Q: The target is an HK97 gp10 family phage protein from Staphylococcus, with this sequence: MANKHFGINNQDTESFIAKMKTADKELVTNMIKKANRVGYQVEADAKALAPRDTGQLEQSIRSTGAKYANGQLSLSVGSPLVYALRRHEEPARKGIYNKYARGVTYTDYYYNGRGELTRAKPNVGSFEPGRKYLTNAKLLNQNRWRTQLANVVTETYGG

The starting design is a 91-residue minibinder: NDFFEVSSSVDEKKGKIKFTFKINPFYQLLNAIKALQDFLKGPNASPEERLRMAEEIIRMLKELIASKVFSQKLKDPFQMQLDIFEEFKKQ

The two are predicted to dock like this:
């Protein structure tokens, strides 16, 4: 009896800790699952928005999968190809290019339908395929990322 | 006071989008409670350090209770713990 006034090792606090630890494991599991689903959506949007030539860039865009460490969940979507960065930053090339132009040959293959193949791709929401496809895929999904992961927390701990 | 630190960005140097989501105060609370429990089991449980650790836990619980992220049913367990640590602080 006398030593109880110094302790917080009581049944209510131990039960609270145990409850929160169980929900913590469930939370991490559910957050990774939801984050991976959002990651695949981001990947799909980035592929749909990416410039098209041979399709190699689109094919190379991948989600890393969600990782959890130290209370932080993280995920990346991108391409290891060197020209993925260039396509994102490079402005549209200006000029009139006609593959049927008589006697005109360019060593720069820009006019060989690169613009046409990208323009033939449908919009994703309000965004046209082309440069800034990573930024636009991020913009399409950033609210989904916040909302769906916040909902996992609420569903795990809320009523 | 947002319990979620959420970011999204484009890393232009690496050609990738990065998303992060962190529940910082929640995990900090559990770690703080465990640290105090371990401190009280140790040989040199100074009253001043005990008070400081309890005040930090109380602060975290008040932030969780004040948050609009959580329902009232979830806040009831937080309030019960707040009452426990407020009483502990008086001792």
């Amino acid at each position: 009896m006398a030593n109880k006034h110094f302790g917080i090792n009581n049944q209510d606090t131990e039960s609270f800790i145990a409850k929160m630890k169980t929900a913590d494991k469930e939370l991490v599991t559910n957050m990774i699952k939801k984050a991976n689903r959002v990651g695949y959506q981001v990947e799909a949007d980035a592929k749909a928005l990416a410039p098209r030539d041979t399709g190699q860039l689109e094919q190379s865009i991948r989600s890393t999968g969600a990782k959890y460490a130290n209370g932080q969940l993280s995920l990346s979507v991108g391409s290891p190809l060197v020209y993925a960065l260039r396509r994102h930053e490079e402005p549209a090339r200006k000029g009139i290019y006609n593959k049927y132009a008589r006697g005109v040959t360019y060593t720069d293959y820009y006019y060989n339908g690169r613009g046409e193949l990208t323009r033939a791709k449908p919009n994703v929401g309000s965004f046209e395929p082309g440069r800034k496809y990573l930024t636009n895929a991020k913009l399409l999904n950033q609210n989904r990322w916040r909302t769906q992961l916040a909902n996992v927390v609420t569903e795990t701990y809320g009523g | 006071n947002d319990f979620f630190e959420v970011s999204s960005s484009v890393d232009e140097k690496k050609g990738k989008i990065k998303f992060t989501f962190k529940i910082n105060p929640f995990y900090q609370l559990l770690n703080a409670i465990k640290a105090l429990q371990d401190f009280l089991k140790g040989p040199n449980a100074s009253p001043e350090e005990r008070l400081r650790m309890a005040e930090e836990i109380i602060r975290m619980l008040k932030e969780l209770i004040a948050s609009k992220v959580f329902s009232q049913k979830l806040k009831d367990p937080f309030q019960m713990q707040l009452d426990i640590f407020e009483e502990f602080k008086k001792q």

How does it sit on the target?

A: The binder's second strand pairs with a target strand, while binder I17, F19 and F21 rest against neighbouring target helices. Its first and third helices cover target I8, F16 and M20. All structures and binding changes here are computed, and no measurement confirms them.

Q: The first trial combines F to L at position 21 with Q to S at position 81. How would you characterise the outcome?

A: Predicted binding is impaired, so the starting design remains the parent sequence. Leucine keeps the strand pairing but no longer reaches target M31 and A150. Serine, in the third helix, loses hydrogen bonds to target T13 and the D12 backbone. Either mutation could be responsible, or both.

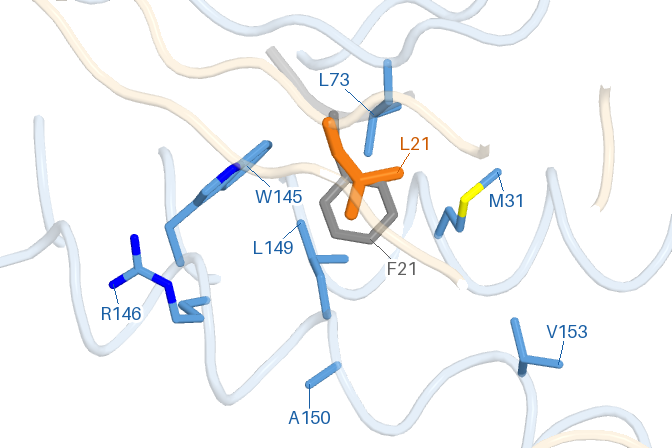
F to L at position 21 near target M31, W145 and L149, with the old side chain gray, the new one orange and target residues blue. In every panel, a dashed line is a polar contact in that particular model; the text goes by what most predictions agree on, which may be fewer bonds.

Q: Give me a call on L to Y at position 74: keep, cut or indifferent?

A: Keep; predicted binding improves greatly, and this becomes the parent sequence. Both side chains lie against target Y157 from the third helix, but the aromatic ring plausibly offers a broader surface. Binder V69 also gains contact with target Y157 and a backbone hydrogen bond to G159, although binder D2 loses its salt bridge.

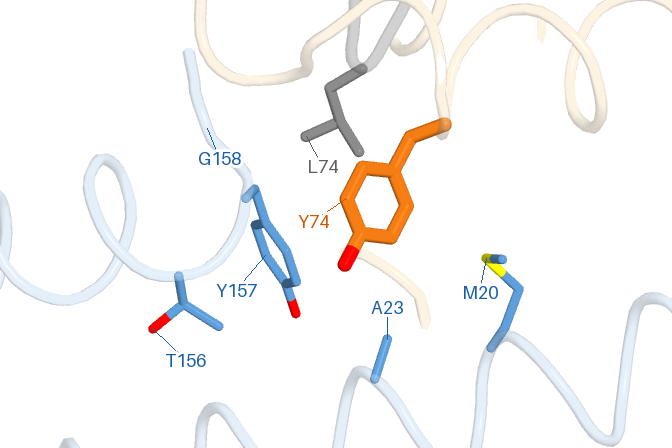
L to Y at position 74, with target M20, A23 and Y157.

Q: Any binding benefit from F to L at position 26?

A: Yes, a predicted benefit, and it joins the parent sequence. This first-helix residue still touches target M20 and Y157, and trades D24 for A23. The smaller side chain may let the helix settle better, since binder L30 and I33 gain contacts with target K21 and I17, respectively.

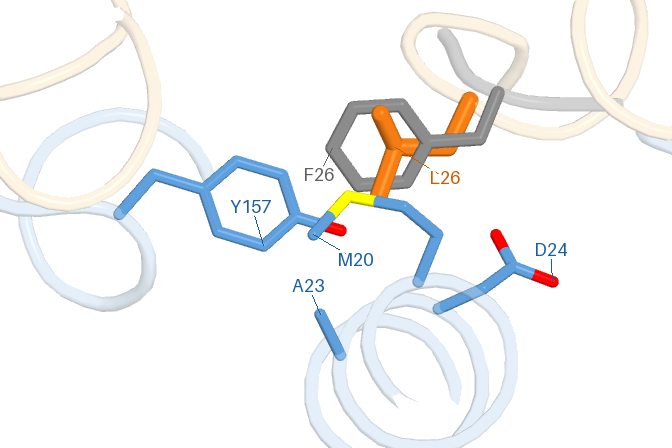
F to L at position 26, with target M20, A23, D24 and Y157.

Q: True or false: K to T at position 13 costs some binding.

A: False; binding is predicted to hold, and the parent sequence stays. This loop lysine has no stable partner on the target, and threonine only grazes target Y83.

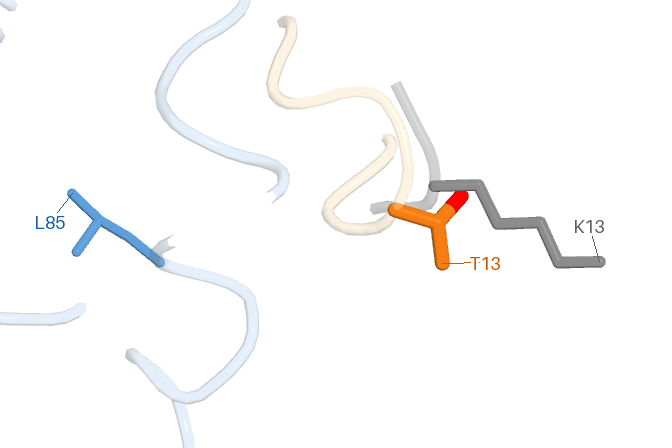
K to T at position 13, with target L85.

Q: Is binding better after Q to K at position 91, or not?

A: Not better; it is modelled as about the same, so glutamine stays. The binder's last residue merely brushes target K4, and lysine finds no lasting contact.

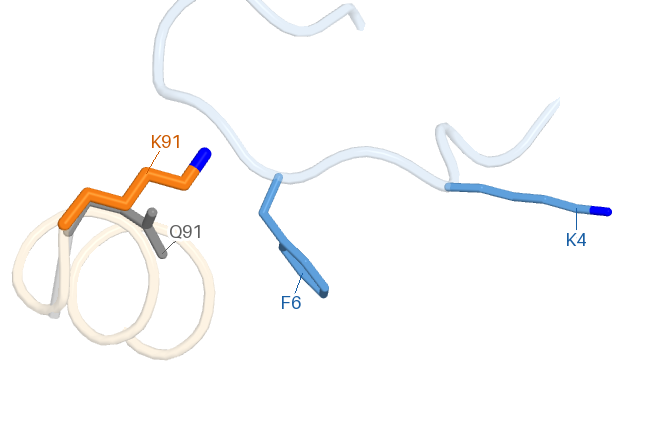
Q to K at position 91, with target K4 and F6.

Q: Characterise the outcome of Q to L at position 81.

A: Predicted binding is severely impaired, and the mutation is dropped. Leucine still rests against target T13 and F16, but cannot replace the amide's hydrogen bond to T13. Serine loses that bond too, suggesting that this position needs both polarity and reach.

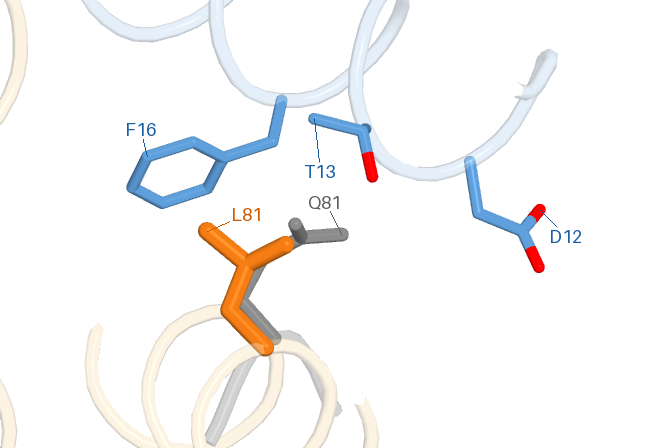
Q to L at position 81, with target D12, T13 and F16.

Q: Keep, cut or indifferent on Y to N at position 74?

A: Cut; computed binding worsens sharply. In the parent sequence, tyrosine now spans target M20, A23 and Y157. Asparagine touches Y157 and hydrogen-bonds to its backbone, but loses the other two. With leucine also trailing tyrosine, broad coverage of this patch seems to matter.

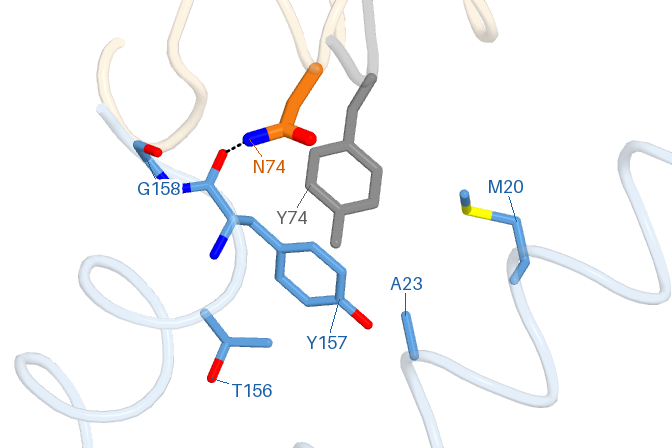
Y to N at position 74, with target M20, A23 and Y157.

Q: Does Y to R at position 27 bring any benefit?

A: No predicted benefit and no harm, so the parent sequence stands. This first-helix residue exchanges contacts with target N70 and G71 for one with Y68 and a salt bridge to D24. The gains and losses may cancel.

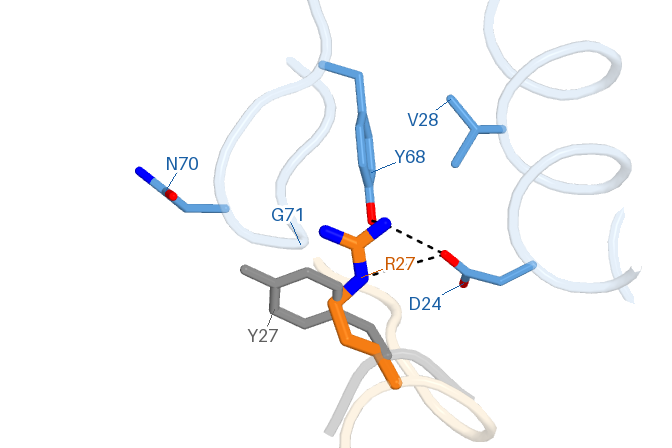
Y to R at position 27, with target D24, Y68, N70 and G71.

Q: True or false: F to M at position 4 weakens binding.

A: False; modelled binding is retained, though the mutation is not adopted. Methionine in this loop keeps target A150 and loses V153. Binder I23 picks up V153, perhaps compensating.

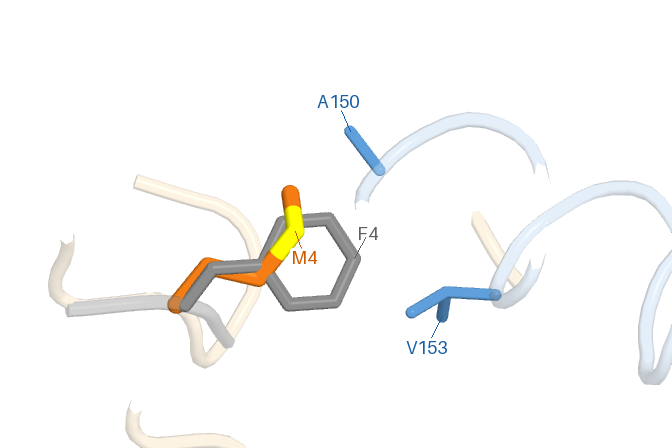
F to M at position 4, with target A150 and V153.

Q: Is binding better after V to H at position 69?

A: Not better; the prediction is essentially unchanged, and valine stays. This loop residue gives up target Y157 and the backbone bond with G159, instead touching V153 and hydrogen-bonding to T154. It looks like an even exchange.

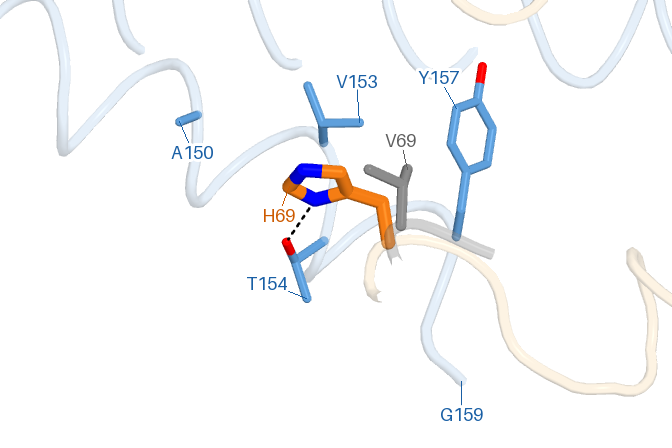
V to H at position 69, with target V153, T154, Y157 and G159.

Q: How would you describe binding with E to N at position 12?

A: About unchanged in the prediction, so the parent sequence is kept. Glutamate makes no consistent contact from this loop, and asparagine only skims target V82 and R86.

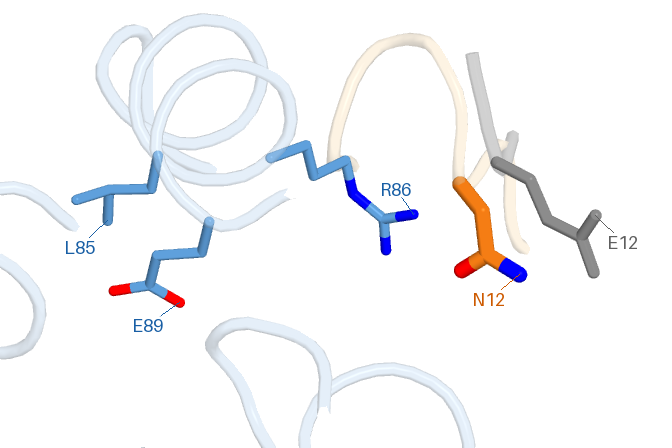
E to N at position 12, with target L85, R86 and E89.

Q: What is your call on L to F at position 36?

A: Indifferent; predicted binding is flat, and leucine stays. The first-helix side chain shifts from target I8 to F6, swapping one hydrophobic partner for another in the same loop.

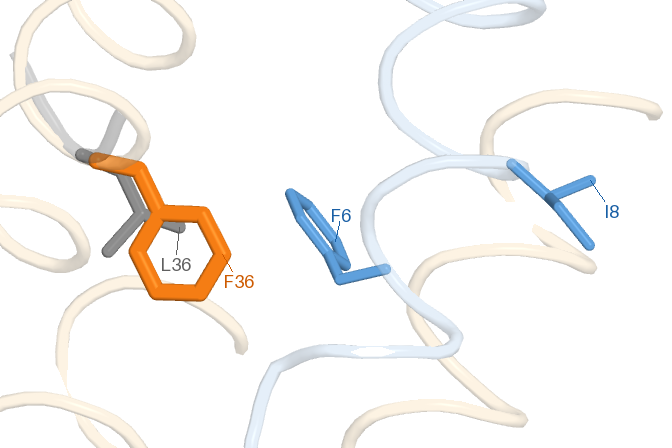
L to F at position 36, with target F6 and I8.

Q: Any benefit from I to L at position 17?

A: Neither benefit nor harm is expected, so isoleucine remains. Both isomers touch target L134, A137 and K138 and keep the strand's backbone bond to V77. The branching apparently matters little.

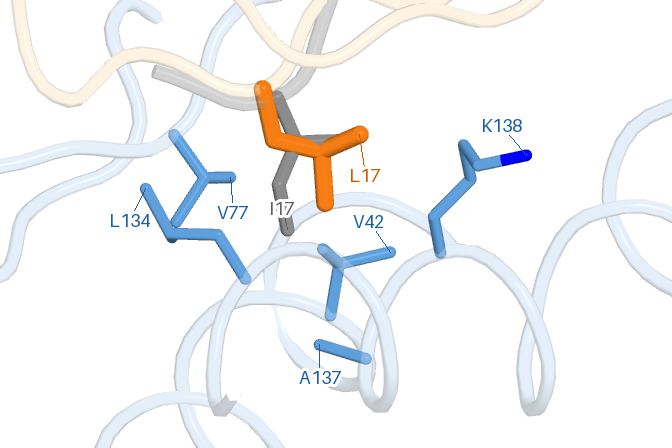
I to L at position 17, with target V77, L134, A137 and K138.

Q: True or false: L to Y at position 26 costs some binding.

A: True, a loss is predicted, and leucine is kept. Tyrosine retains target M20 and Y157, trades A23 for D24, and adds hydrogen bonds to Y157 and the M20 and D24 backbones. Yet it trails leucine, as phenylalanine does, so a ring may be too bulky here.

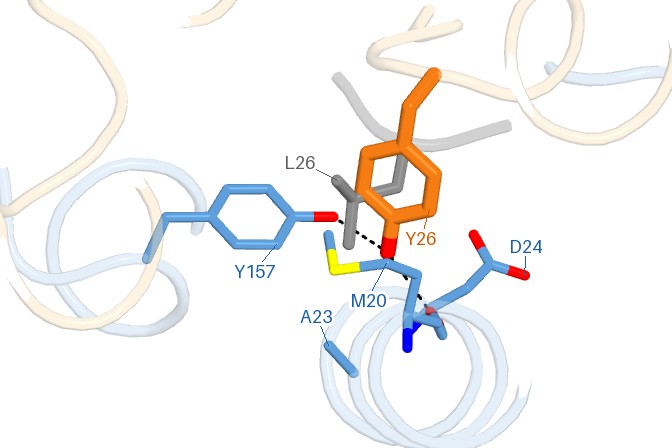
L to Y at position 26, with target M20, A23, D24 and Y157.

Q: Is binding better with I to F at position 23 and Y to R at position 27 together?

A: Better, yes, by prediction, and both enter the parent sequence. Loop residue 23 leaves target M31, Y68 and a backbone bond with G71 to lie against L27, V153 and Y157. Arginine again leaves target N70 and G71 for a salt bridge to D24, and also hydrogen-bonds to Y68. Arginine alone is neutral, so phenylalanine probably drives the gain, though the two may cooperate.

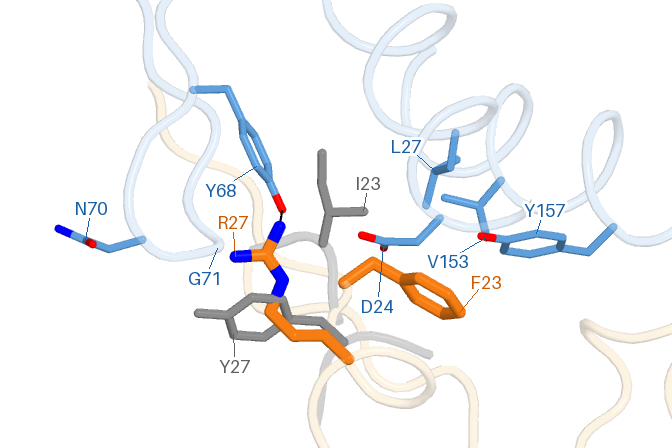
I to F at position 23 and Y to R at position 27, with target D24, L27, Y68, V153 and Y157.

Q: Characterise the outcome of R to Q at position 27.

A: Computed binding is about unchanged, and arginine stays. Glutamine loses the salt bridge to target D24 and the hydrogen bond to Y68, making only glancing contact with Y68 and G71. Those polar bonds therefore seem to add little.

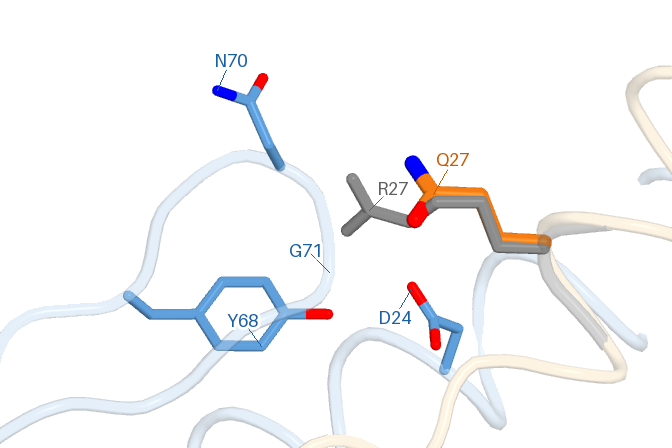
R to Q at position 27, with target D24, Y68 and G71.

Q: Which design ranks best overall?

A: The one carrying F23, L26, R27 and Y74, predicted to bind far better than the start, with a confidently modelled interface: NDFFEVSSSVDEKKGKIKFTFKFNPLRQLLNAIKALQDFLKGPNASPEERLRMAEEIIRMLKELIASKVFSQKYKDPFQMQLDIFEEFKKQ

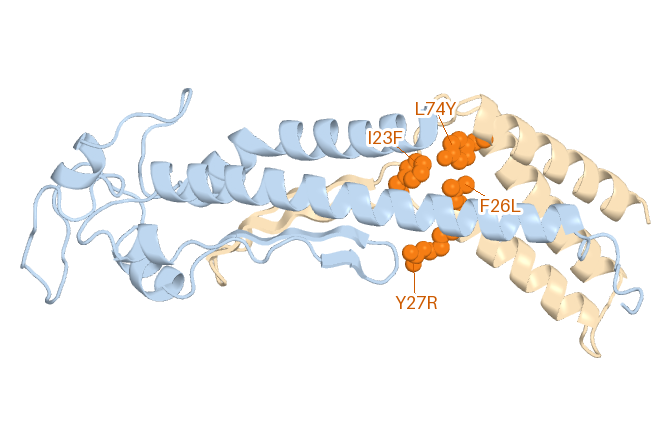
The whole final complex, with the target pale blue, the binder pale orange and side chains that differ from the start as orange spheres.

Q: What does this target want from a binder?

A: The predictions favor hydrophobic coverage around target Y157: tyrosine at binder position 74, the more compact leucine at 26, and probably phenylalanine at 23. They also favor glutamine at 81, hydrogen-bonded to target T13. The paired strand carrying binder I17, F19 and F21 supplies much of the remaining modelled interface, although F19 is never varied and F21 never alone.

Binder positions 4, 12, 13, 17, 27, 36, 69 and 91 tolerate the mutations tried. The predictions argue against aromatic rings at 26, smaller side chains at 74 and losing the hydrogen bond at 81. At 26 and 74, extra hydrogen bonds do not appear to make up for a poorer fit.